# Recognition of a TIGR00725 family protein by an antibody Fv

The target, a TIGR00725 family protein or one domain of it: MQVGVIGSGSCYDDVCEFAFRLGQLLAERGCVVINGGLGGVMEAVSRGVSSRGGVAIGIVPGKDRRDANPYCKYVIATNMGHARNMIIVHSSDVLVAVGGGYGTVSEMAIALKEGKRVVAYKPAVKLEGLIVVKTPEEAVSKALEGLE

The starting Fv: VH: QVQLQESGPGLVKPSETLSLTCTVSGGFNPDFPYGWGWIRQPPGKGLEWIGSIESTGETLYNPSLKSRVTISVDTSKNQFSLKMNSMTAADTAVYYCARESRFRYYGGEGYINTLVRYWGQGTLVTVSS VL: QSALTQPPSVSGAPGQRVAISCTGSSANIGAGADVHWYQQLPRTAPKLLIYGNNERPSGVPDRFSGSQSGTSASLVITGLQPEDEADYFCQSWDNSLKMAVFGTGTKVTVL

HC and LC mark the antibody's heavy and light chains, each numbered sequentially along the sequence shown. Unmarked residues belong to the target. All structures here were predicted, and the binding outcomes were computed from their interfaces rather than measured.

The site combined loops and helices. In CDR-H1, HC F32 lay against the helical residues C16, E17 and F20, HC P33 met R47, and HC Y34 hydrogen-bonded to E17. In CDR-H3, HC R99, HC S101 and HC R117 made polar contacts with loop residue D13, while HC Y106 reached E43 and the loops around it. HC L115, LC H36 and LC Y51 gathered around Y12. This design was the first reference, the best so far against which a candidate was compared.

## Candidate 1

HC N29Q in CDR-H1 and HC F103D in CDR-H3 together lowered predicted affinity. The glutamine reached F20 and R21, where the asparagine had made no steady contact. HC F103 had only grazed C11 and E43, whereas the aspartate touched S10 and hydrogen-bonded to the backbone of C11 and G40. It also brought a negative charge close to E43, and repulsion may have outweighed the new bonds. Neither replacement was kept.

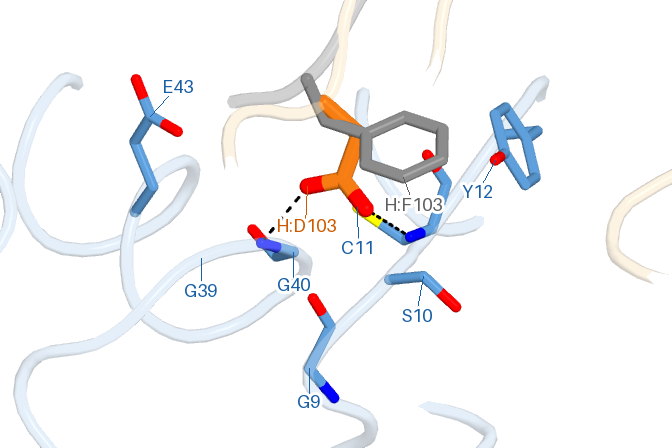
HC F103D near S10, C11, G40 and E43, with the old side chain gray, the new one orange and target residues blue. These views use one predicted model apiece and draw its polar contacts as dashes; only those that persist from model to model count as bonds in the text.

## Candidate 2

With HC N29W and the CDR-H3 replacement HC S101R, predicted affinity was far lower. HC N29 had lacked a steady partner, while HC S101 had hydrogen-bonded to D13. Arginine might seem suited to that acid, but it needs much more room than serine. The complex could not be modelled reliably, so crowding remained a conjecture, and the reference stood.

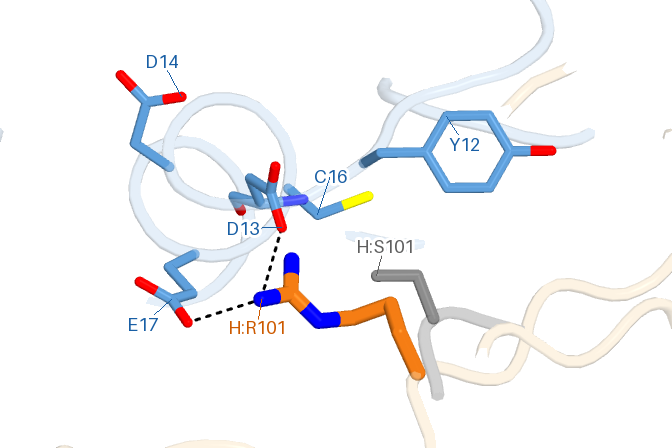
HC S101R beside Y12, D13 and D14.

## Candidate 3

HC E100I and HC G108P, both in CDR-H3, gave higher predicted affinity. Neither position touched the target steadily before or after, so contacts did not explain the gain. Proline may have stiffened the loop, or losing a glutamate may have helped near an acidic surface. Both replacements entered the reference.

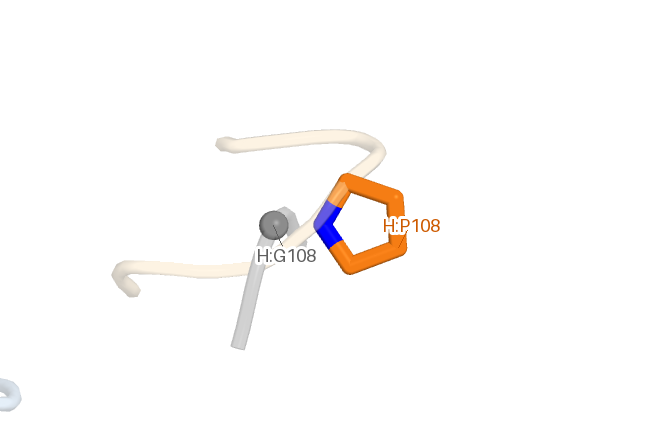
HC G108P, with the old binder laid onto the new pose and no target residue close enough to draw.

## Candidate 4

The combination of HC D31N (CDR-H1), HC S101W, HC R117L (both CDR-H3) and LC D34N (CDR-L1) left predicted affinity much lower. In the updated reference, HC D31 formed a salt bridge with R52, HC R117 formed one with D13, and LC D34 hydrogen-bonded to Y12. All these charges were removed, and a bulky ring replaced the serine skimming Y12 and D13. Lost charge pairing was a plausible cause, but no dependable pose emerged. The candidate was discarded.

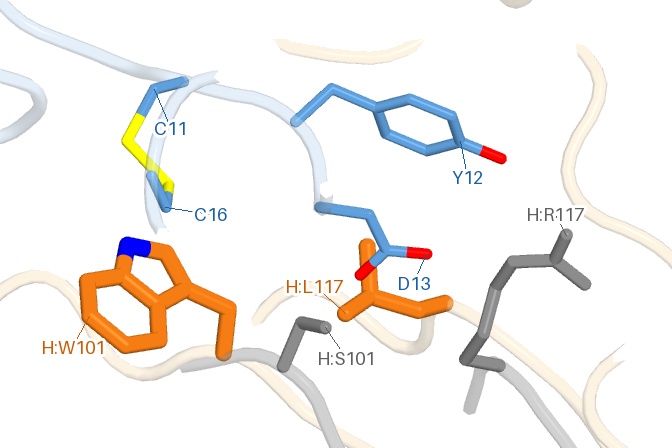
HC R117L and HC S101W near C11, Y12, D13 and C16.

## Candidate 5

Next came HC D31R, HC Y106D, LC D34L and the framework replacement LC Y51I, and predicted affinity fell steeply. HC Y106 had spread across L38, G39, E43, A68, N69 and P70 and hydrogen-bonded to E43. Aspartate could hardly cover that surface and might repel E43, just as HC R31 might repel R52. The LC replacements removed a hydrogen-bonding group and an aromatic ring beside Y12. The binding mode was unresolved, and nothing was retained.

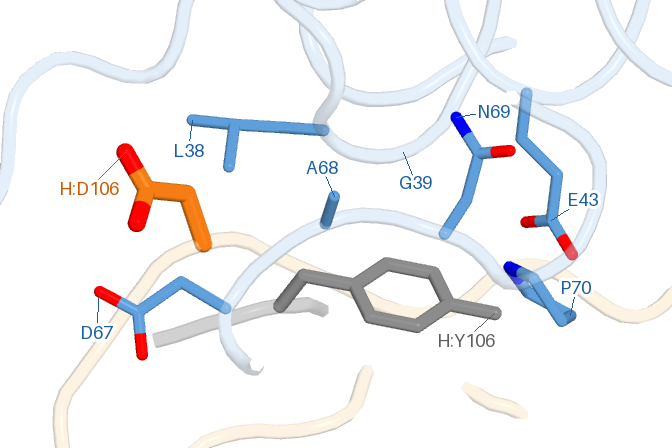
HC Y106D near L38, E43, N69 and P70, with the variant laid onto the earlier design's pose.

## Candidate 6

HC F32W, HC F103Y, HC Y106H and LC H36Y (CDR-L1) exchanged one aromatic side chain for another, and predicted affinity was far lower. In the reference, HC F32 rested on C16, E17 and F20, HC F103 on S10 and Y12, and LC H36 on Y12. All grew larger, while the ring at HC 106 shrank. No convincing complex resulted, suggesting that size and shape mattered at one or more of these positions. The reference was unchanged.

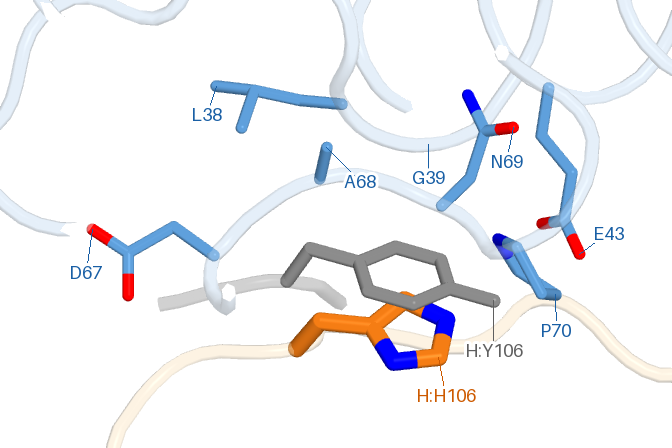
HC Y106H near G39, E43, N69 and P70, with the variant laid onto the earlier design's pose.

## Candidate 7

Pairing HC G35W in CDR-H1 with HC F103N raised predicted affinity. HC 35 had no steady target contact in either form. At HC 103, the ring against S10 and Y12 gave way to an amide that touched S10 and C11 and hydrogen-bonded to the C11 backbone. Aspartate had also reached that backbone in candidate 1, but asparagine did so without placing a charge near E43. This could explain the difference, although the tryptophan may have contributed. Both replacements were carried forward.

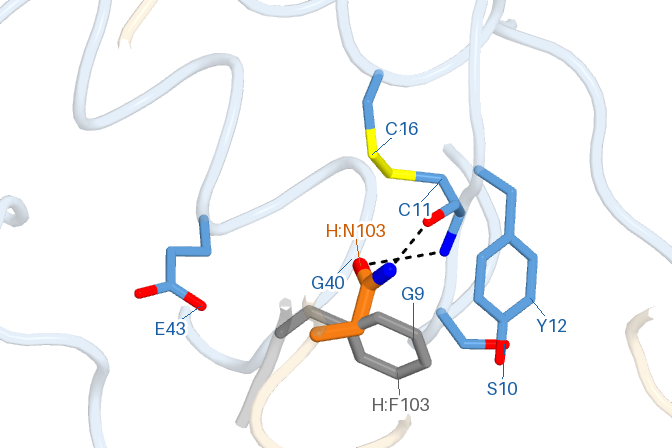
HC F103N beside S10, C11, Y12 and E43.

## Candidate 8

For HC Y34R, HC R104F (CDR-H3), HC R117G and LC D34G, predicted affinity was sharply lower. HC Y34 had lain against E17, and HC R104 had brushed G39 and E43. The glycines removed the side chains that bonded to D13 and Y12 and probably loosened the backbone. With no trustworthy pose, the loss could not be apportioned, and the set was dropped.

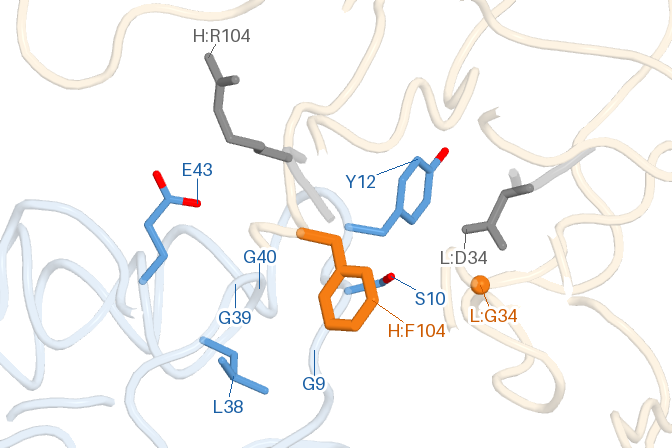
HC R104F and LC D34G, with S10, Y12, G39 and E43.

## Candidate 9

HC Y34L, HC N113P (CDR-H3), LC D34S and LC Y51V brought a large decrease in predicted affinity. LC D34 and LC Y51 had both engaged Y12, and HC N113 had lightly touched it and S10. Shorter LC side chains and a proline may have dismantled the surroundings of Y12, while HC Y34L took a ring away from E17. The model could not place this Fv with confidence, and the reference remained.

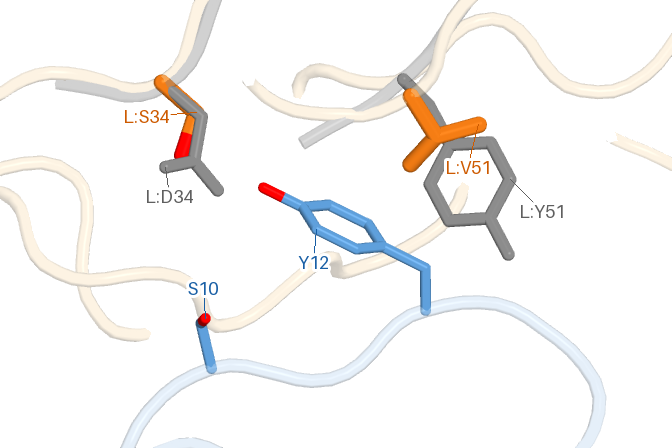
LC Y51V and LC D34S near S10 and Y12, with the variant laid onto the earlier design's pose.

## Candidate 10

HC S101G and HC R104D made predicted affinity much lower. The serine had rested against Y12, whereas the glycine only grazed C11. HC D104 formed a main-chain hydrogen bond with G9 and also bonded to the G39 backbone, but the pose shifted. HC N29 now reached E17, and HC R102 engaged C11 and C16. Meanwhile HC N103 lost its bond to C11, and HC Y106 lost both its bond to E43 and its contact with G39. The new contacts apparently could not compensate, and neither replacement was adopted.

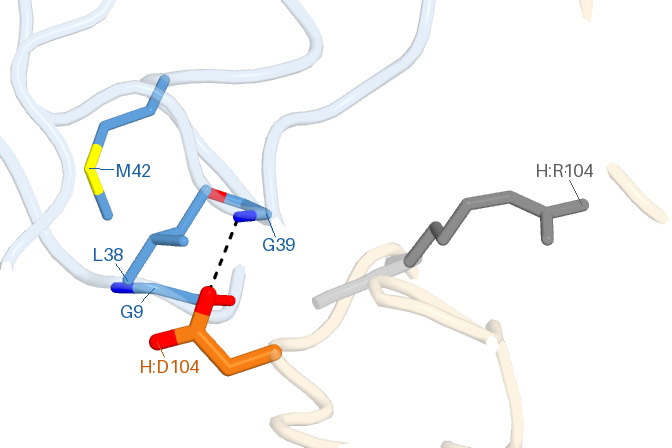
HC R104D near G9, L38 and G39, with the old binder laid onto the new pose.

## Candidate 11

When HC P33N accompanied HC Y106T, predicted affinity dropped far below that of the reference. The proline had fitted against F20 and R47, and asparagine offered a more flexible, polar substitute. Threonine kept a hydroxyl but lacked tyrosine's ring and reach toward E43. Either change could have been responsible, and the pose was too uncertain to tell. Both were set aside.

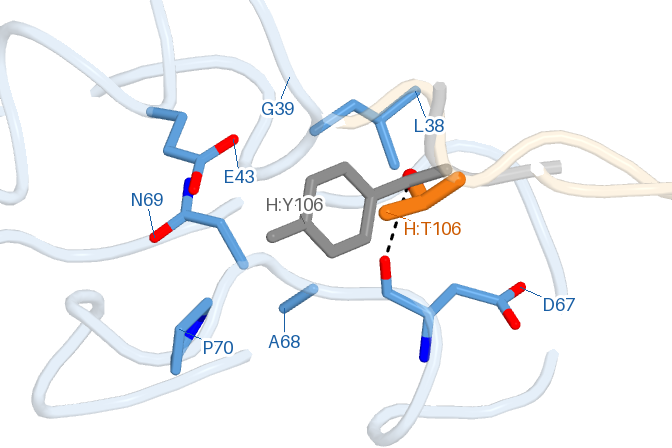
HC Y106T with L38, E43, A68, N69 and P70.

## Candidate 12

HC Y106L with HC L115P, both in CDR-H3, also gave markedly lower predicted affinity. Of the tyrosine's broad footprint, leucine retained only N69, and the hydrogen bond to E43 disappeared. HC P115 still touched Y12, as the leucine there had. The contacts therefore pointed toward HC 106, though proline could also have strained the loop. The reference was kept.

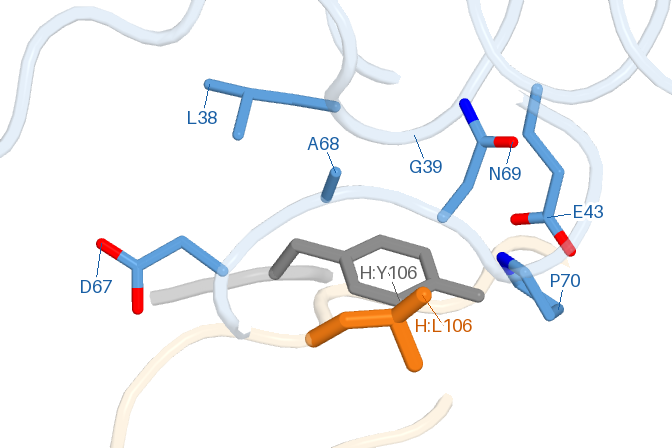
HC Y106L with G39, E43, N69 and P70.

## Candidate 13

HC F32L, HC P33F, HC L115Y and HC R117E produced a far lower predicted affinity. The CDR-H1 replacements reshaped the surface that had met C16, E17, F20 and R47. Tyrosine added bulk beside Y12, and glutamate put a like charge where arginine had paired with D13. Poor fit and repulsion were both plausible, but no reliable complex was obtained. None of the replacements survived.

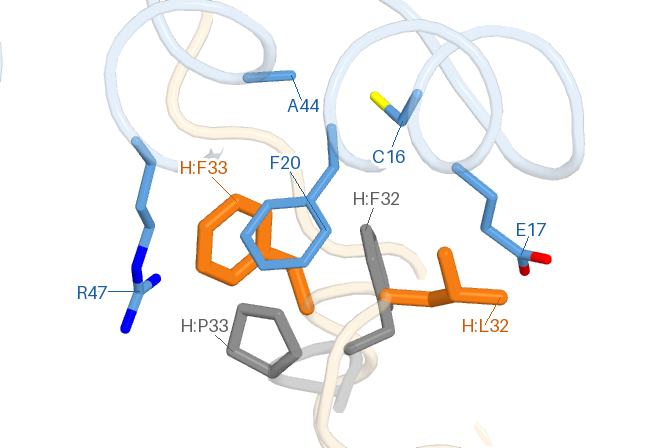
HC F32L and HC P33F near C16, E17, F20 and R47, with the variant laid onto the earlier design's pose.

## Candidate 14

With HC W36Y (CDR-H1), HC S55T (CDR-H2), HC R102L (CDR-H3) and LC A31G (CDR-L1), predicted affinity was higher. None of these positions made steady contact with the target, before or after. Elsewhere, HC D31 regained its salt bridge with R52, which had lapsed in the reference. The replacements may thus have acted indirectly, by adjusting the loops. The whole set joined the reference.

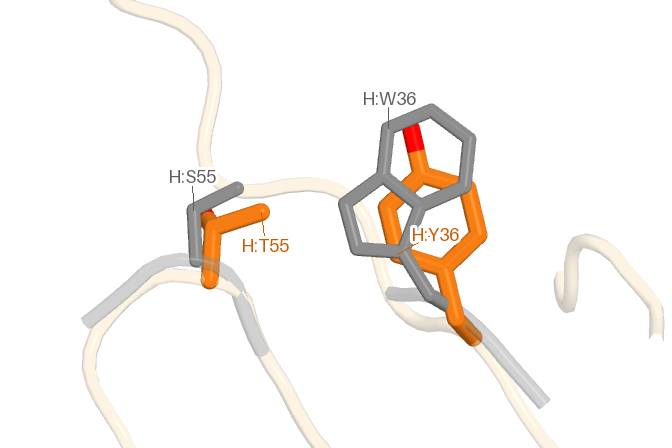
HC W36Y and HC S55T, with no target residue close enough to draw.

## Candidate 15

HC F28K (CDR-H1), HC T114L (CDR-H3) and LC A33I (CDR-L1) increased predicted affinity. The original residues had no steady target contacts, and of the new ones only the lysine came within glancing reach of E17. HC R99 gained a salt bridge with E17, while HC Y106 drew away from L38 and G39. Better charge matching around E17 may have helped, although no replacement was tested alone. The set was kept.

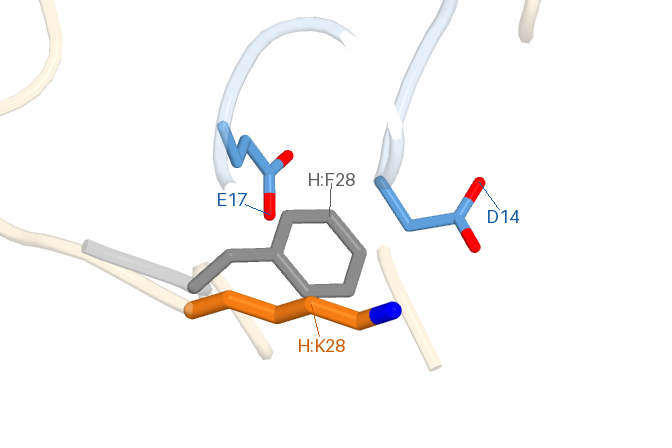
HC F28K near D14 and E17.

## The resulting design

Candidate 15 was the best overall, with a confidently modelled interface and much higher predicted affinity than the starting Fv. It carried HC F28K, G35W, W36Y, S55T, E100I, R102L, F103N, G108P and T114L, together with LC A31G and A33I.

Its sequence: VH: QVQLQESGPGLVKPSETLSLTCTVSGGKNPDFPYWYGWIRQPPGKGLEWIGSIETTGETLYNPSLKSRVTISVDTSKNQFSLKMNSMTAADTAVYYCARISLNRYYGPEGYINLLVRYWGQGTLVTVSS VL: QSALTQPPSVSGAPGQRVAISCTGSSANIGGGIDVHWYQQLPRTAPKLLIYGNNERPSGVPDRFSGSQSGTSASLVITGLQPEDEADYFCQSWDNSLKMAVFGTGTKVTVL

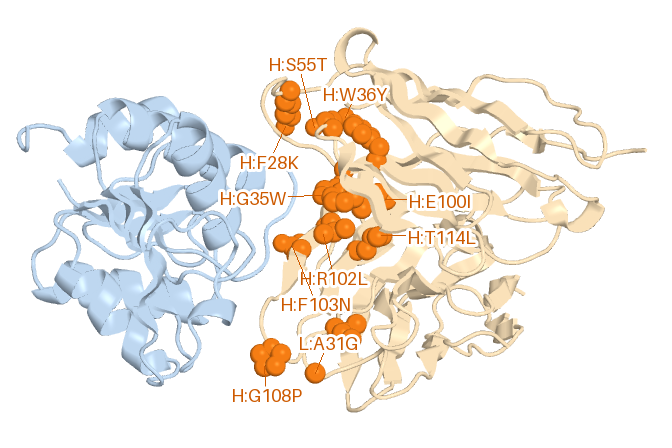
The whole final complex, with the target pale blue, the binder pale orange and side chains that differ from the start as orange spheres.

## What the target wants

The predictions favored tyrosine at HC 106, its ring against D67 through P70 and its hydroxyl bonded to E43. They also favored HC F32, HC P33 and HC Y34 along the helical surface of C16, E17, F20 and R47. The loop from S10 to Y12 suited a neutral amide at HC 103, a small serine at HC 101, and the hydrophobic surfaces of HC L115 and LC Y51. Complementary charges completed the interface: HC R117 with D13, HC R99 with E17, HC D31 with R52 and HC E54 with R47.

The predictions disfavored acids near E43 or D13, smaller side chains at HC 106, bulk at HC 101 and the replacement of several established contacts at once. Because replacements always came in groups, these single-position preferences remain inferences. Gains in predicted affinity came from sets that kept the main contact residues and mostly altered positions around them.